# Side-chain swaps in a nanobody against a Bradyrhizobium receiver domain

The target was a response regulator receiver domain-containing protein from Bradyrhizobium, or possibly one domain of it. The site combined loops near the N-terminus, rich in proline and arginine, with a largely hydrophobic surface of helices and adjoining loops.

Target sequence: MAIDRAPKFIGRPAFSPLRFGDLRTSQGLSPVTIPFIAVVDDDEALCSSLVDLMRSIGYRAEPFASAEAFLVSPNRFGLHCIIADIHMPGMGGLNLLRALHEQGIVTPVVLITALTDKHLDEEAASRGALCLLRKPFEISSLLDHIDRSLRQ

Starting nanobody sequence: QVQLVESGGGLVQAGGSLRLSCAASRYIFGNYIMAWFRRAPGKEREFVAAIPGFNGYTYYADSVKGRFTISRDHAKNTVSLQMNSLRPEDTAVYYCAISDLRYVSTEAEDYDYWGQGTRVTVSA

All structures and changes in binding were computed by a predictive model, not measured. Numbering is sequential along each chain and follows no antibody scheme. Each step altered the parent sequence, meaning the best nanobody up to that point.

## CDR3 and the neighboring CDR2

In step 1, D100Y left predicted binding about the same. In CDR3, D100 had formed a salt bridge with target R19 and hydrogen bonds to the backbone of target F20 and G21. Tyrosine kept only the backbone bond to F20, but also lay against that residue, which may have offset the lost charge pair.

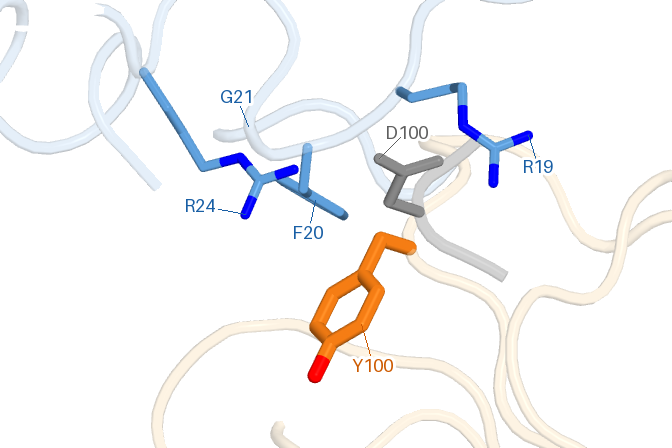
D100Y near target R19, F20 and G21, with the old side chain in gray, the new one in orange and target residues in blue. In every panel, a dashed line is a polar contact in that particular model; only those that persist from model to model count as bonds in the text.

Step 2, D100S, also left predicted affinity level. Serine replaced the salt bridge with a hydrogen bond to target R19 and kept the backbone bond to target F20 as the nanobody shifted. A negative charge therefore seemed dispensable here.

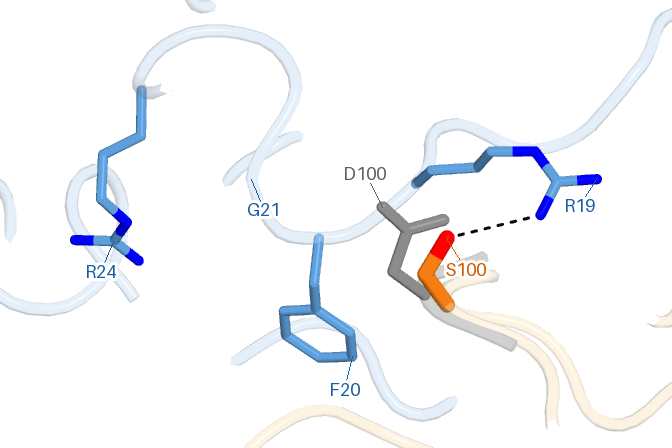
D100S beside target R19, F20 and G21.

With G56R+Y57D in step 3, predicted binding was far weaker. In CDR2, G56 had made no steady contact, while Y57 had rested against target H101. The variant could not be placed reliably. Exchanging a ring for a carboxylate was a plausible cause, although neither swap was tested alone.

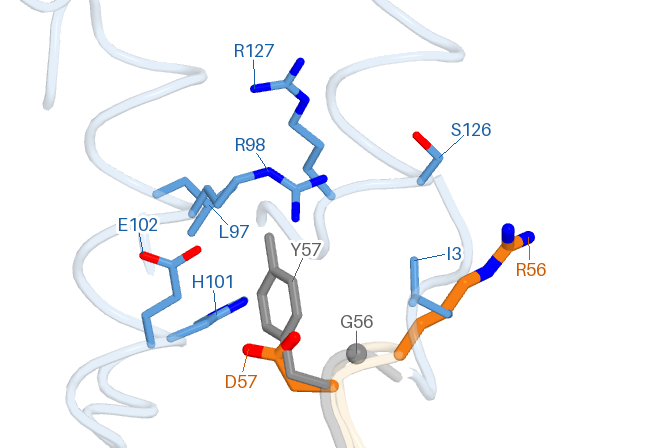
G56R+Y57D laid onto the parent's pose, near target L97, H101 and R127.

Step 4 introduced T106Y in CDR3, and predicted affinity hardly moved. Threonine had packed against target F9, whereas tyrosine only grazed target K8. Hydrogen bonds were both gained and lost elsewhere, perhaps cancelling out.

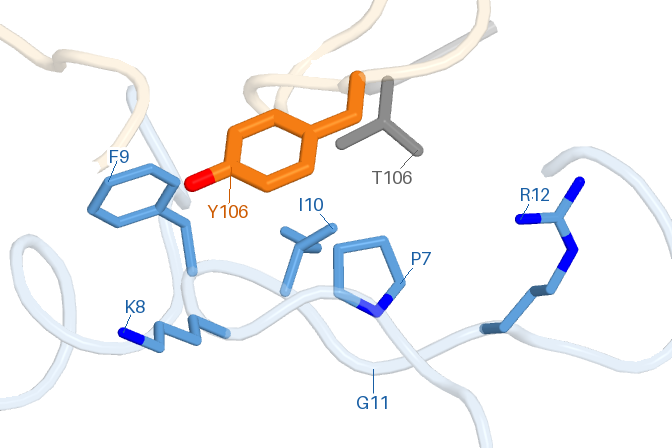
T106Y near target K8, F9 and I10.

Y59L+D100G, in step 5, made predicted affinity fall sharply. Binder Y59 had contacted target P7, H101 and G104 and hydrogen-bonded to the H101 backbone, while binder D100 had paired with target R19. No dependable complex emerged. Loss of the tyrosine, added flexibility from glycine, or both could have been responsible.

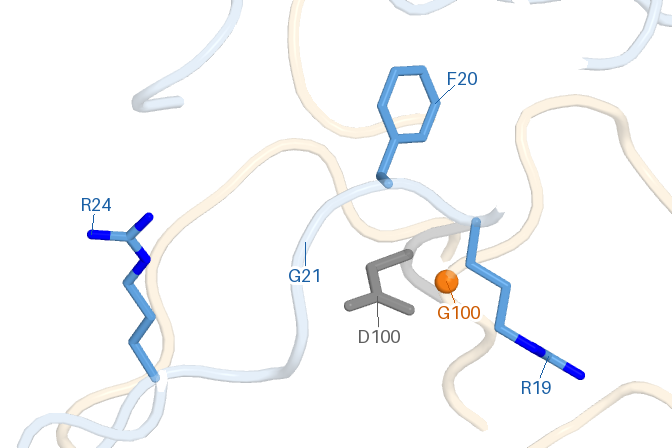
D100G beside target R19, F20 and G21.

In step 6, T58H+Y103L made little difference to predicted binding. Binder T58 had bonded to the backbone of target R5, which histidine merely brushed. In CDR3, leucine lost the tyrosine's hydrogen bond to target G11 but still met target P13, P17 and F77, suggesting that nonpolar bulk sufficed there. The starting nanobody remained the parent sequence.

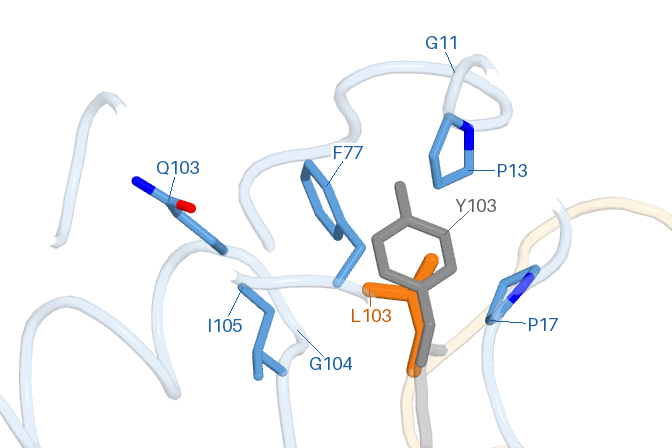
Y103L among target P13, P17, F77 and I105.

Step 7, Y57W, strengthened predicted binding. Both rings lay against target H101, so the local contacts did not explain the gain, though the larger indole may have covered this helix better. Elsewhere, binder F54 reached target P108 and binder N31 bonded to the backbone of target Q152, while contacts with target R5 and A6 disappeared. The swap was carried forward.

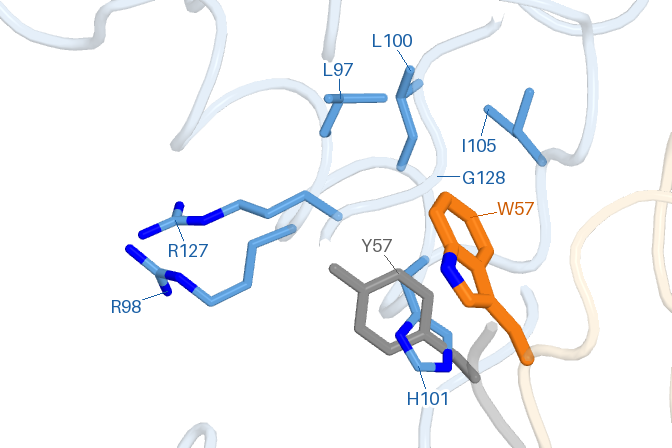
Y57W near target L97, L100 and H101.

Step 8 combined G56D+D100R, and predicted affinity rose. Neither new residue made a steady contact, and the links from binder D100 and Y32 to the target loop spanning R19 to L23 were lost. The nanobody shifted so that its W57 also packed against target L97, L100 and V106. This nonpolar burial probably outweighed the losses, although neither swap could be credited alone. Both entered the parent sequence.

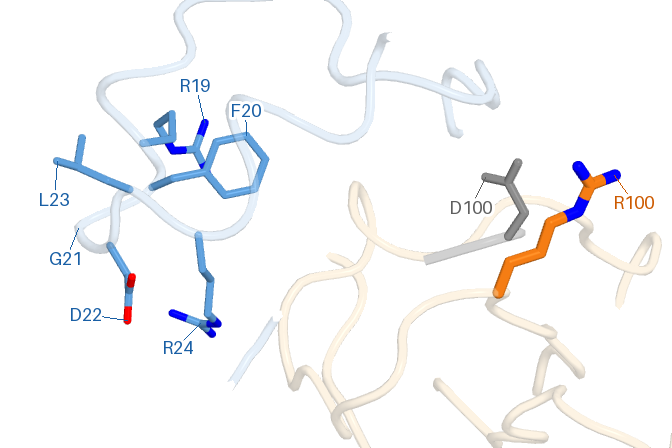
D100R near target R19, F20, D22 and L23.

## Around target V106, H101 and F77

I33K, in step 9, weakened predicted binding greatly. This CDR1 isoleucine had sat against target V106, and the lysine variant had no reliable placement. Burying a charge against valine was the likely penalty.

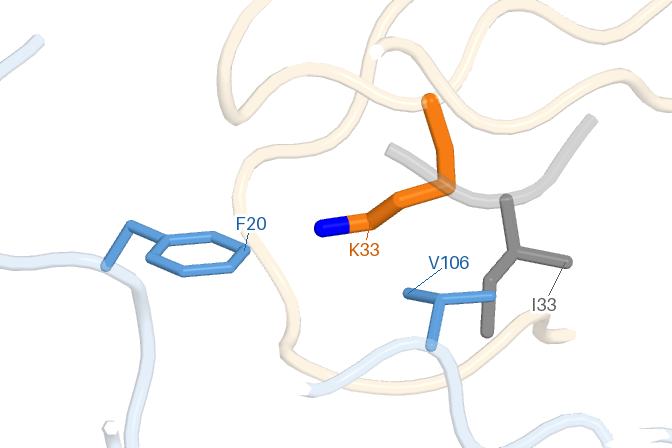
I33K near target F20 and V106.

In step 10, W57R caused a steep fall in predicted affinity. The tryptophan had covered target L97, L100, H101 and V106 and hydrogen-bonded to the backbone of target R127. With arginine the arrangement became uncertain, presumably because a flexible, charged chain could not replace a broad ring on this hydrophobic patch.

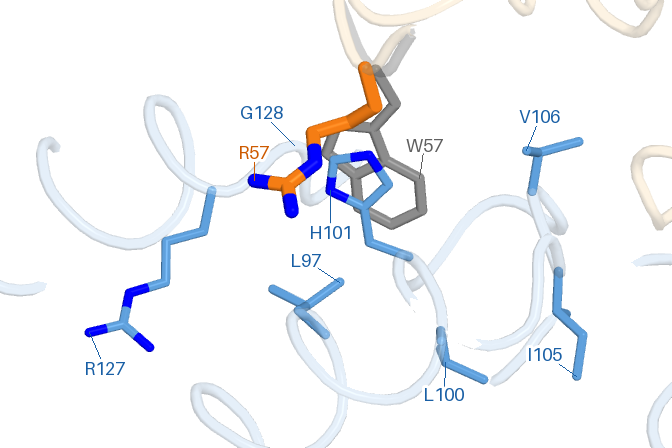
W57R laid onto the parent's pose, near target L97, L100, H101 and V106.

Step 11, N31R+W57R, likewise gave far weaker predicted binding. Binder N31 had bonded to the backbone of target S149 and Q152, and the variant yielded no trustworthy complex. Because W57R alone had been so damaging, the effect of N31R could not be judged.

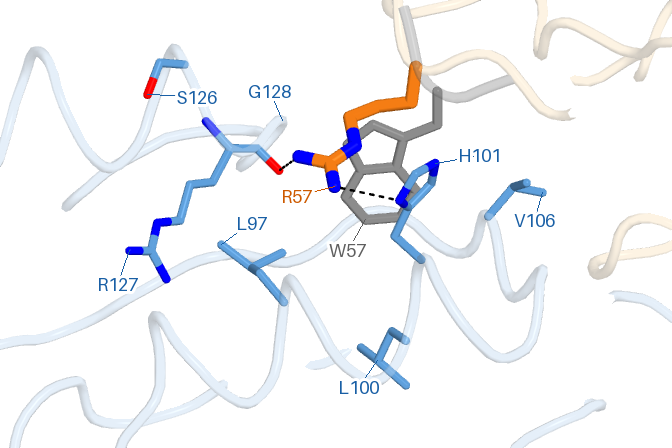
W57R beside target L97, H101, V106 and R127.

With Y103R in step 12, predicted affinity fell. The tyrosine had lain against target F77 and I105. In a shifted complex, arginine kept F77, reached target F9 and bonded to the backbone of target Q103. Given the earlier tolerance of leucine, its charge probably suited these nonpolar surroundings poorly despite the new contacts.

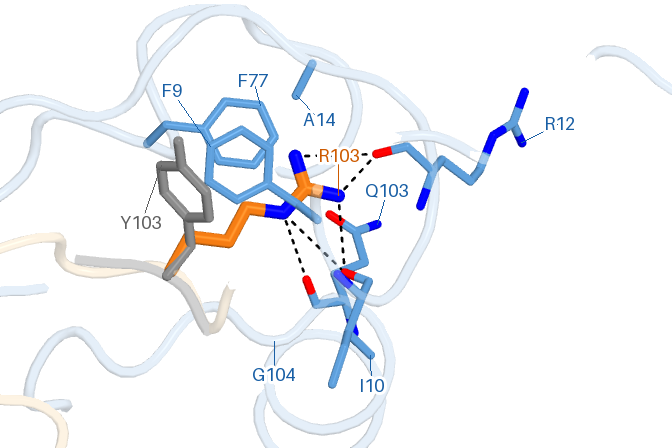
Y103R near target F9, F77 and Q103, with the parent laid onto the new pose.

Step 13 was the reversion W57Y, which weakened predicted binding. The nanobody moved, and tyrosine touched target I3, H101 and R127 but no longer L97, L100 or V106. An aromatic ring alone thus seemed insufficient to fill the patch as tryptophan had.

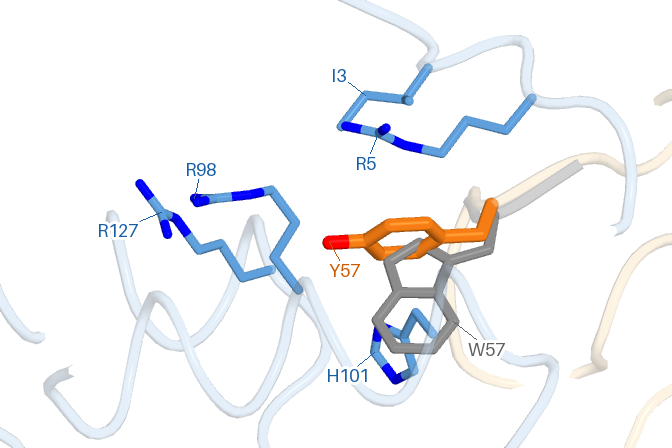
W57Y near target I3, H101 and R127, with the parent laid onto the new pose.

In step 14, W57R+R102F lowered predicted affinity drastically. In CDR3, R102 had contacted target H80 and T107 and paired backbone to backbone with target V106. The variant's position was unresolved, and losing the tryptophan was enough to account for the result, leaving the role of R102F unknown.

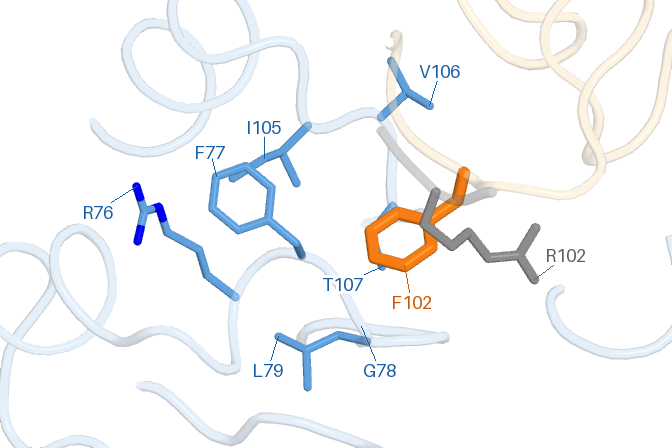
R102F laid onto the parent's pose, near target F77, V106 and T107.

After W57D+R102K in step 15, predicted binding was again far weaker, with no credible placement. Lysine preserved the charge at binder position 102, whereas aspartate put a short, charged group where the indole had met the target's leucines. W57D was the likelier cause, though it was not isolated.

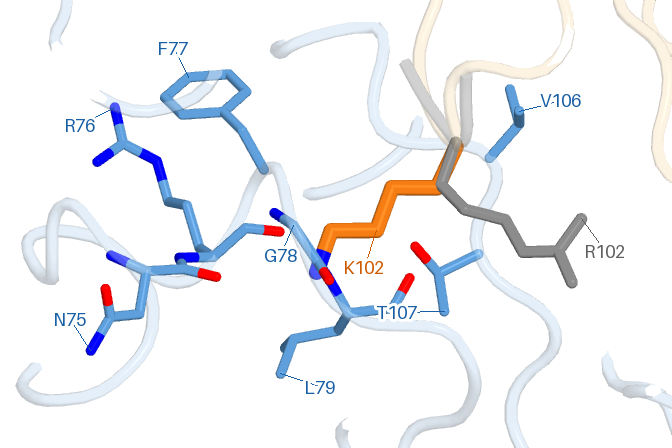
R102K laid onto the parent's pose, near target F77, L79 and V106.

## The CDR2 flank and CDR1

Step 16, Y59Q, produced a large fall in predicted affinity. Glutamine retained the hydrogen bond to the backbone of target H101 but lost the ring's packing against target H101, G104 and V106, and the nanobody shifted. The tyrosine's value therefore appeared to lie mainly in its flat aromatic surface.

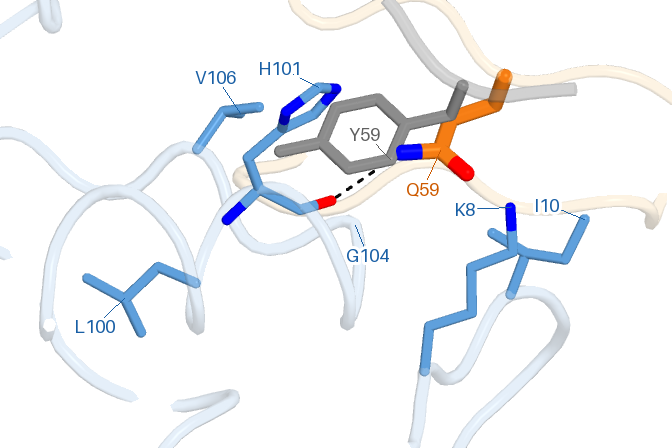
Y59Q near target H101, G104 and V106.

In step 17, Y32N made predicted binding stronger and was retained. Neither residue at this CDR1 position touched the target steadily. The nanobody settled differently, bringing its R100 against target F20 and its Y103 against target P13. The benefit was presumably indirect, and the contacts did not reveal how it arose.

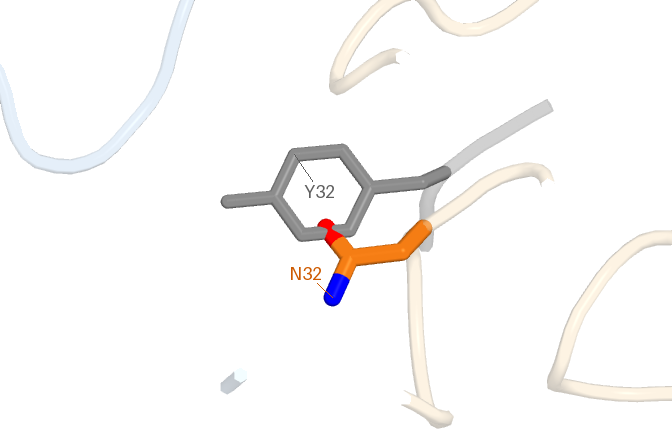
Y32N, with no target residue close enough to be drawn.

## The interface as a whole

The best design carried Y32N+G56D+Y57W+D100R. Its predicted binding was far stronger than that of the starting nanobody, and its interface was modelled with confidence.

Final nanobody sequence: QVQLVESGGGLVQAGGSLRLSCAASRYIFGNNIMAWFRRAPGKEREFVAAIPGFNDWTYYADSVKGRFTISRDHAKNTVSLQMNSLRPEDTAVYYCAISRLRYVSTEAEDYDYWGQGTRVTVSA

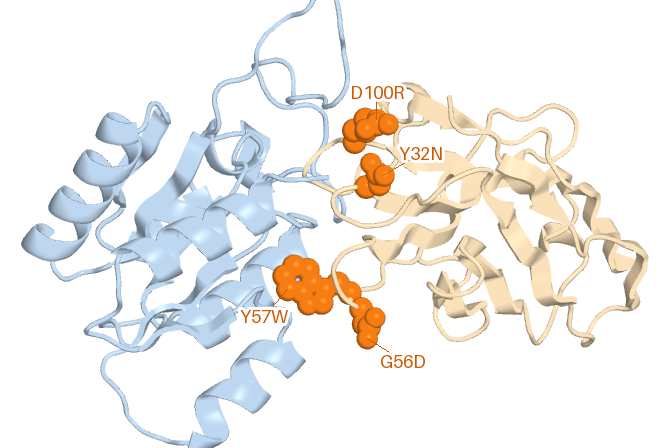
The final complex, with the target in pale blue, the nanobody in pale orange and side chains that differ from the start as orange spheres.

The predictions favored broad nonpolar coverage of target L97, L100, H101 and V106. On the binder, this meant tryptophan at 57, an aromatic tyrosine at 59 and a hydrophobic isoleucine at 33. Binder position 103 suited a bulky, uncharged side chain against target P13, P17 and F77. Around this core, binder R102 and V104 made backbone bonds to target V106 and G104, and binder D110 and D112 formed salt bridges with target R12 and R19, although none of these was tested in isolation.

Binder position 100 accepted varied side chains, 106 tolerated tyrosine, and 32 did better with asparagine than with tyrosine. The predictions argued against charge at binder positions 33, 57 and 103, and against giving up the ring at 59, even when a hydrogen bond survived.